# Nanobody variants against a Herbaspirillum DUF2513 domain-containing protein

A loop histidine, contacted by all three CDRs of the starting nanobody, marked the modelled binding site on the target, a DUF2513 domain-containing protein from Herbaspirillum. All structures and effects described were computed predictions and may not reflect real binding.

Target sequence: MKRDKALMGEILKQLASFGTLYGDVEKIQSALPGQVAPEVILHHLRLLYDRGLAAVDMHNFWRVTDQGYDALEAGGDLFSKHDAPPPGHRGIDN

Starting nanobody (VHH, 124 residues): QVQLVETGGGLVQPGGSLRLSCTASGFGIKLFSMNWVRQAPGKGLEWLSLIMAAFGFPSYADSVKGRFTISRDNAKNTLYLQMNSLQPDDTAVYFCARSKQNEDRPSEVIFAHWGQGTQVTVSS

The histidine, H59, lay in the target's M58–F61 segment, with binder residues S33, L50, S99 and V109 against it. Each variant was made by mutating the incumbent, the best binder up to that point, and its mutations were carried forward only where stated.

(1) When S33Y+K100N was applied, predicted binding fell sharply. In CDR1, S33 had hydrogen-bonded to the backbone of target M58 and N60, whereas K100 in CDR3 had only grazed target F61. The variant could not be placed reliably. Tyrosine probably did not fit the serine's space, although the two mutations were not separated here.

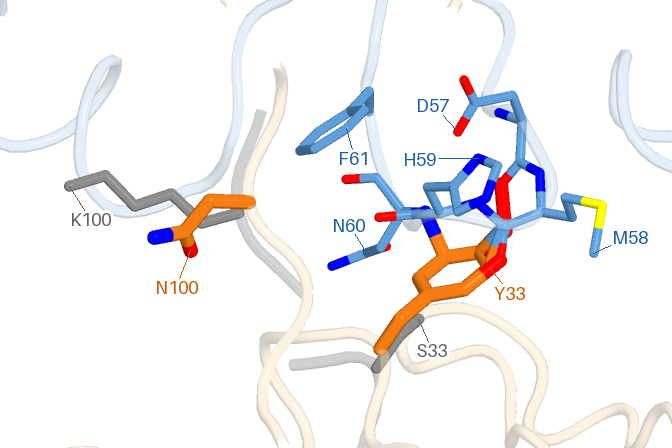
S33Y+K100N is shown with target D57, M58, H59, N60 and F61, with old side chains gray, new ones orange and target residues blue. Only one of the repeated predictions is pictured each time, with dashes for its possible hydrogen bonds; the text goes by what most predictions agree on, which may be fewer bonds.

(2) The E103R variant looked, in the model, like neither a better nor a worse binder than the incumbent. E103 in CDR3 had brushed target L21 and K27, and arginine brushed only L21. The sign of the charge seemed to matter little at this peripheral position.

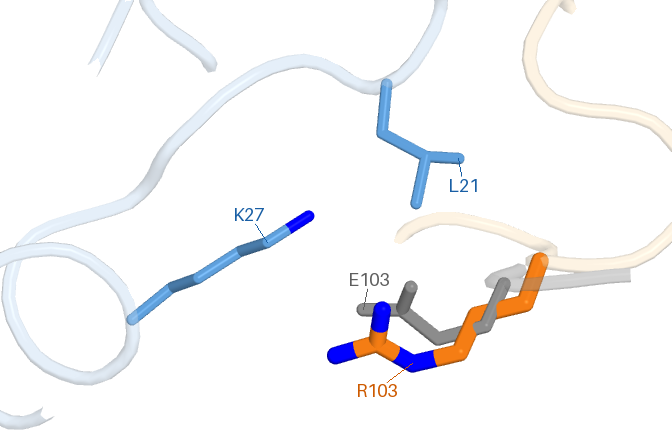
E103R is shown with target L21 and K27.

(3) After the binder underwent S33I, the complex was expected to form much less readily. Isoleucine replaced the hydroxyl beside the backbone of target M58 and N60 with a branched hydrocarbon, and no dependable binding geometry emerged. Together with the tyrosine variant, this suggested a need for a small hydrogen-bonding side chain.

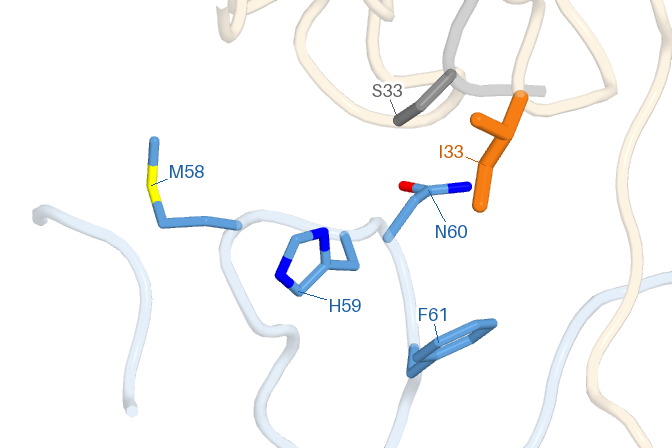
S33I is shown with target M58, H59, N60 and F61.

(4) F32L+P106E, when placed in the incumbent, shifted predicted binding unfavorably. F32 in CDR1 had rested against target E26, and P106 in CDR3 against target L21. The new contacts were uncertain. Either losing the aromatic ring or exchanging a rigid proline for a charge beside leucine could have been responsible.

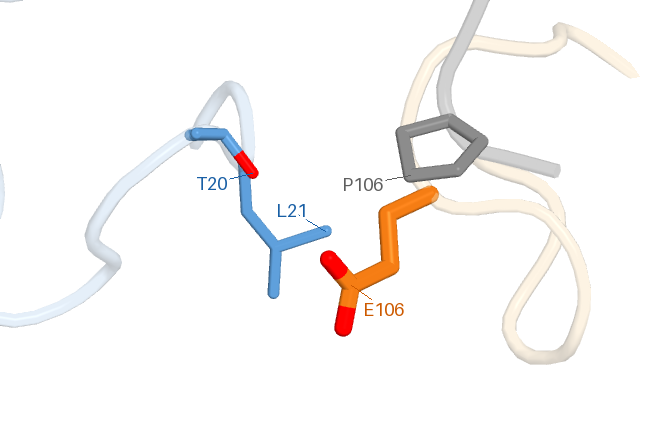
P106E is shown with target T20 and L21.

(5) With F57L in place, modelled binding was about the same as for the incumbent. F57 in CDR2 had lain against target I92, while leucine found no stable partner, and binder M52 lost contact with target V56. Both contacts appeared dispensable.

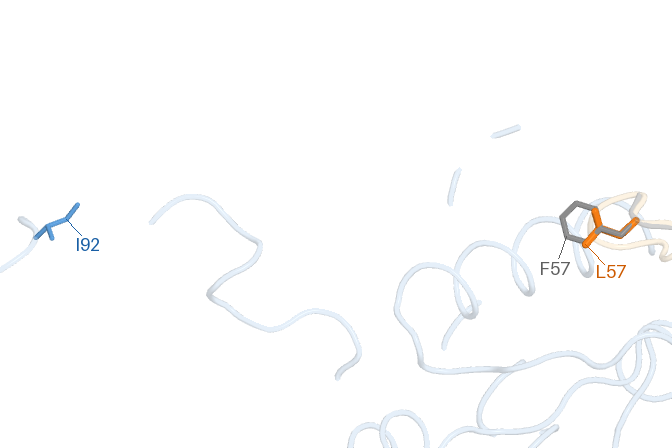
F57L is shown with target I92.

(6) Applying M52L lowered predicted binding. M52 in CDR2 had nestled among target V56, M58 and I92, but the leucine variant had no well-defined position on the target. Since both side chains are hydrophobic, methionine's longer, unbranched shape probably suited this patch better.

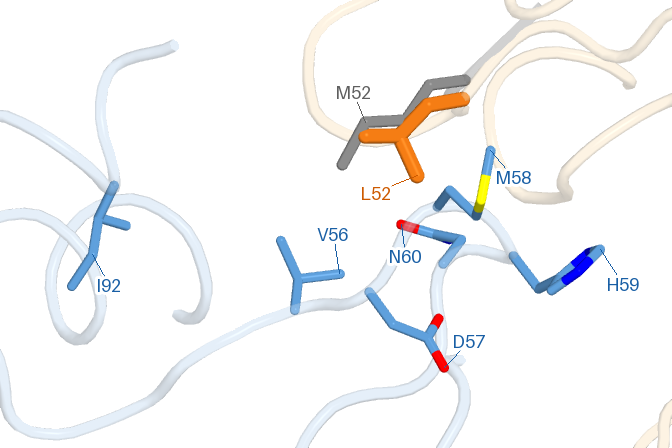
M52L is shown with target V56, D57, M58, H59, N60 and I92.

(7) The L31F variant was predicted to be a better binder than the incumbent. L31 in CDR1 had contacted target P38 and E39. Phenylalanine kept both, reached target V25 and L42, and made a backbone hydrogen bond to target N60, while binder K30 gained a salt bridge to target E39. The larger ring apparently filled a mostly hydrophobic helical surface more completely. L31F was carried forward.

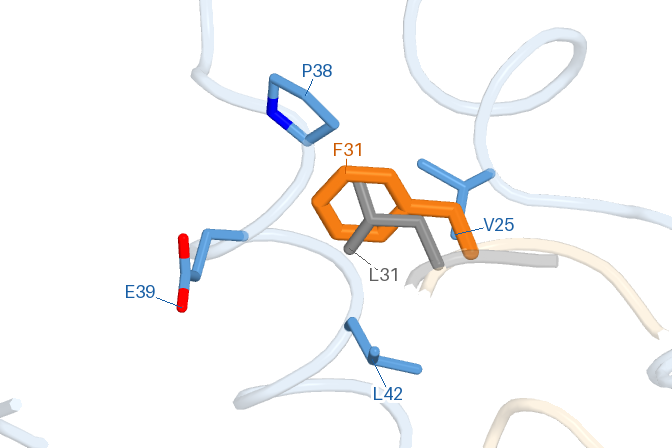
L31F is shown with target V25, P38, E39 and L42.

(8) Following Q101V, the complex was expected to form less readily. Q101 in CDR3 had lain along target L21, Y22 and F61 and hydrogen-bonded to the Y22 backbone. The variant's placement was unreliable, plausibly because valine lacked both the reach and the amide for that bond.

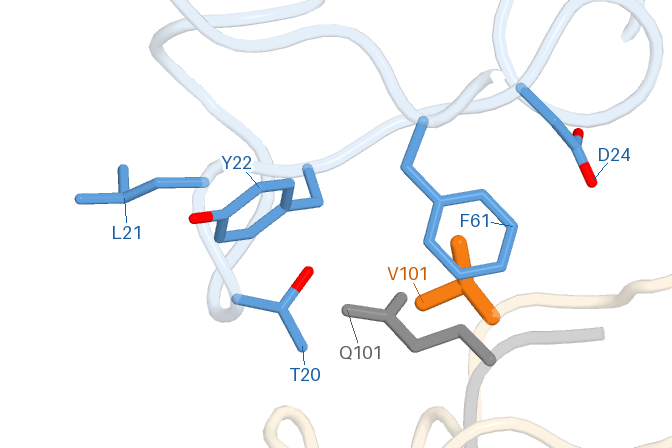
Q101V is shown with target T20, L21, Y22, D24 and F61.

(9) F57M, introduced into the incumbent, left predicted binding where it was. In the L31F background, neither phenylalanine nor methionine at position 57 held a lasting target contact, so there was probably little to gain or lose.

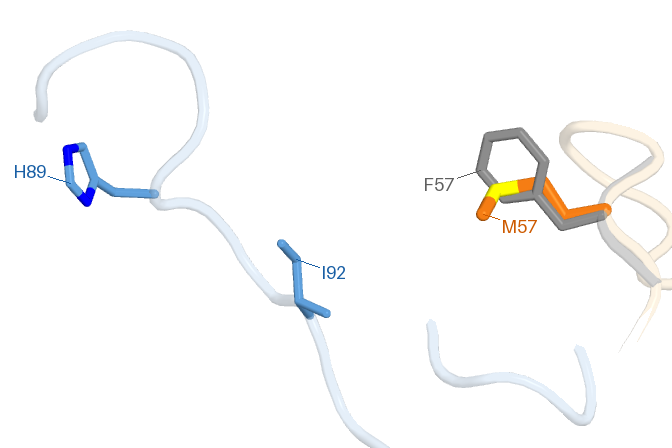
F57M is shown with target H89 and I92.

(10) With F57K in place, computed binding roughly matched that of the incumbent. Lysine also stayed unengaged, and binder M52 again lost target V56. Tolerance of a charge was consistent with position 57 lying outside the core interface.

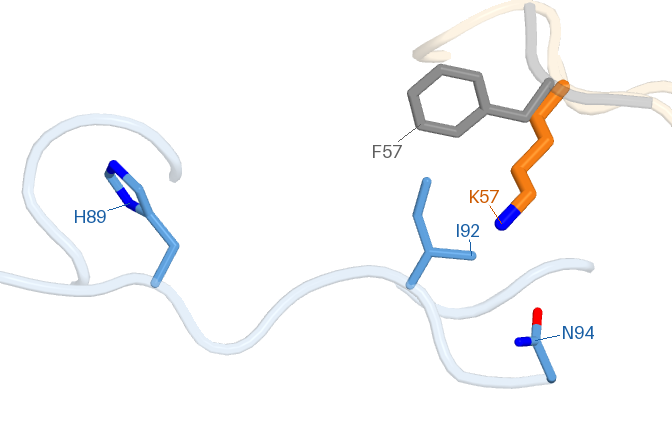
F57K is shown with target H89, I92 and N94.

(11) When R98A was applied, predicted binding dropped steeply. R98 in CDR3 had formed a salt bridge with target E26, and the alanine variant could not be positioned with confidence. The charge pair was probably an anchor, though arginine may also have supported the loop's shape.

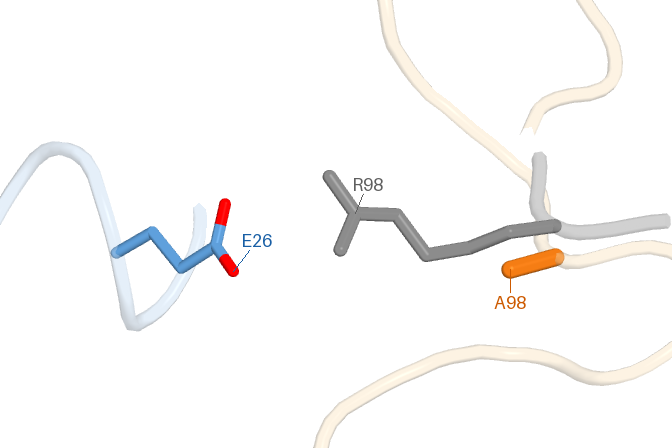
R98A is shown with target E26.

(12) The F57L variant, now combined with L31F, looked neither better nor worse than the incumbent in the prediction. Leucine skimmed target I92, where phenylalanine had made no persistent contact, but this was apparently too slight to matter.

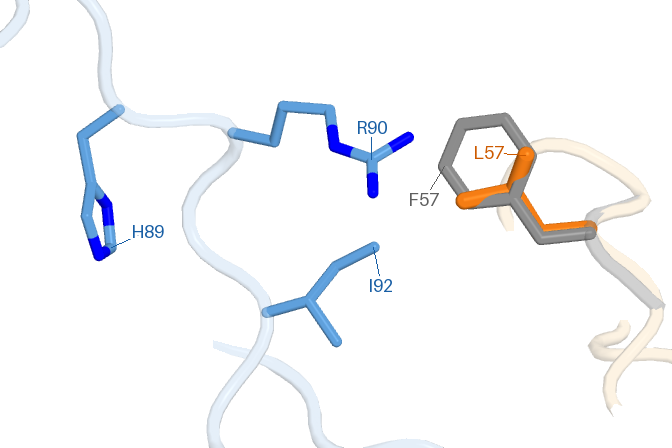
F57L is shown with target H89, R90 and I92.

(13) After the binder underwent E103F, its complex was predicted to form less readily. Both side chains leaned on target L21, so the contacts did not explain the decline. Given the earlier tolerance of arginine, this position may have preferred a hydrophilic residue of either charge.

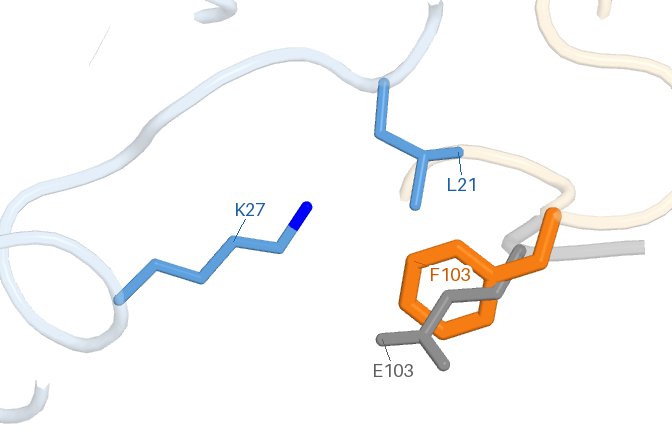
E103F is shown with target L21 and K27.

(14) N35L+V109S shifted modelled binding unfavorably. N35 in CDR1 had lightly touched target H59, and leucine made no consistent contact. In CDR3, serine retained the contacts of V109 with target H59 and F61 and added a hydrogen bond to H59. Reduced hydrophobic cover of these rings may have outweighed that bond, but N35L could equally have caused the loss.

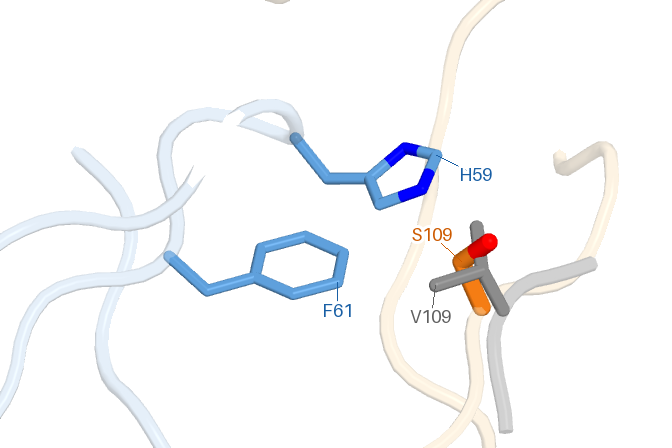
V109S is shown with target H59 and F61.

(15) With S107G in place, predicted binding was stronger than for the incumbent. S107 in CDR3 had lacked a stable target contact, and glycine only grazed target Y22 and F61. These contacts hardly explained the gain, though glycine's backbone freedom may have helped the loop settle. S107G was carried forward alongside L31F.

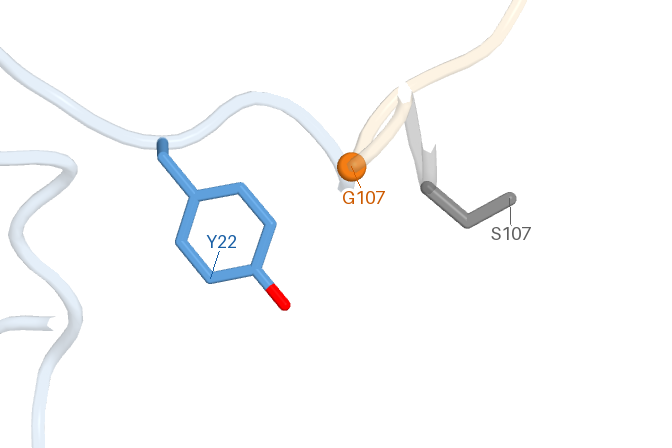
S107G is shown with target Y22.

(16) Applying F31I+F55I sent computed binding down. I31 kept target V25, P38 and E39 but lost L42 and the backbone hydrogen bond to N60. In CDR2, I55 kept target Y49 but traded V56 and I92 for R46. Binder K30, M52 and A54 also lost their respective links to target E39, V56 and N60. The smaller side chains seemed to loosen the fit, although neither mutation was isolated.

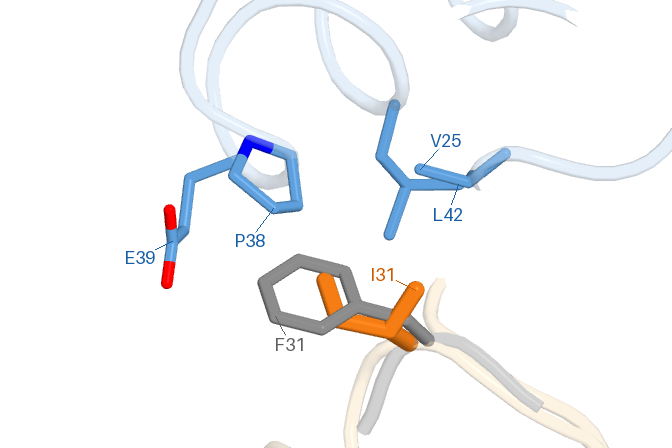
F31I is shown with target V25, P38, E39 and L42.

(17) Following S99K, the complex was expected to form far less readily. S99 in CDR3 had hydrogen-bonded to target H59. Lysine still lay against the histidine but lost that bond, and binder M52 parted from target V56. A long cationic chain was probably a poor substitute for a compact hydroxyl beside the ring.

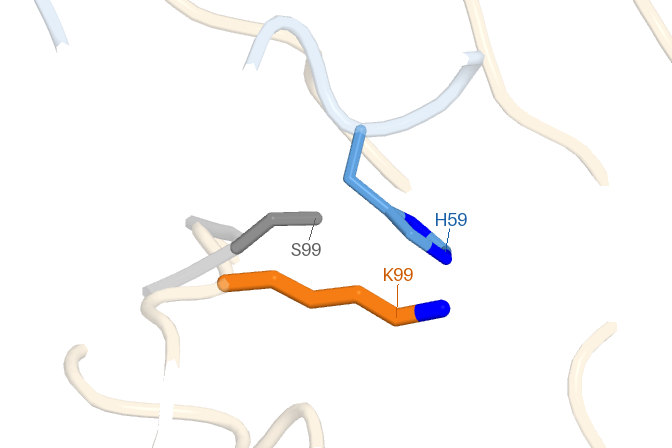
S99K is shown with target H59.

(18) Q101L, when placed in the incumbent, caused a large unfavorable shift in predicted binding. Leucine kept target Y22 and F61 and exchanged L21 for T20, but lost the hydrogen bond to the Y22 backbone. Binder F31 also lost target V25, L42 and its bond to N60, and a new salt bridge from binder E103 to target K27 did not compensate. As with valine, hydrophobic contact apparently could not replace the amide.

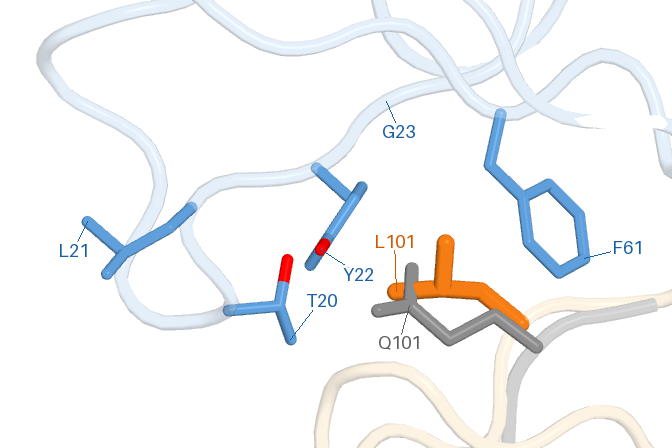
Q101L is shown with target T20, L21, Y22, G23 and F61.

(19) With K30E+A53G in place, modelled binding was stronger than for the incumbent. In CDR1, position 30 gave up its salt bridge to target E39 and merely brushed target L42. In CDR2, A53 had pressed against target N60, whereas glycine only skimmed R46 and N60. These lighter contacts did not explain the gain. Glycine may have let CDR2 sit more favorably, but neither mutation could be credited alone. Both were retained.

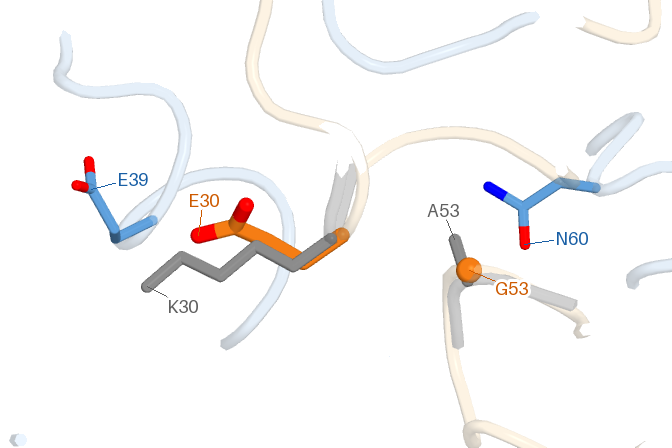
K30E+A53G is shown with target E39 and N60.

The best design overall carried K30E+L31F+A53G+S107G. It was predicted to bind far better than the starting nanobody, and its interface was modelled with moderate confidence.

Final sequence: QVQLVETGGGLVQPGGSLRLSCTASGFGIEFFSMNWVRQAPGKGLEWLSLIMGAFGFPSYADSVKGRFTISRDNAKNTLYLQMNSLQPDDTAVYFCARSKQNEDRPGEVIFAHWGQGTQVTVSS

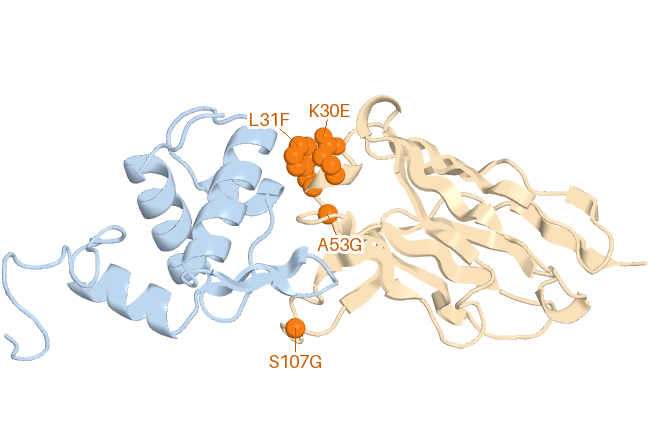
The final complex is shown with the target pale blue, the binder pale orange and the side chains that differ from the start as orange spheres.

The predictions favored a binder that met the target's H59 segment with small hydroxyl side chains at positions 33 and 99, paired R98 with target E26, and offered the Q101 amide to the backbone of target Y22. Around these polar anchors, they favored hydrophobic residues of a particular shape: phenylalanine at 31 against target V25, P38 and L42, and methionine at 52 against target V56 and M58. Glycine was preferred at 107, as was the combination of E30 and G53. Retaining binder F32, F55, P106 and V109 was supported only by paired mutations.

Binder position 57 accepted every replacement tried, and position 103 accepted either charge but fared worse with phenylalanine. The predictions weighed most heavily against bulky side chains at 33 or 99, loss of the arginine at 98, and a purely hydrophobic residue at 101.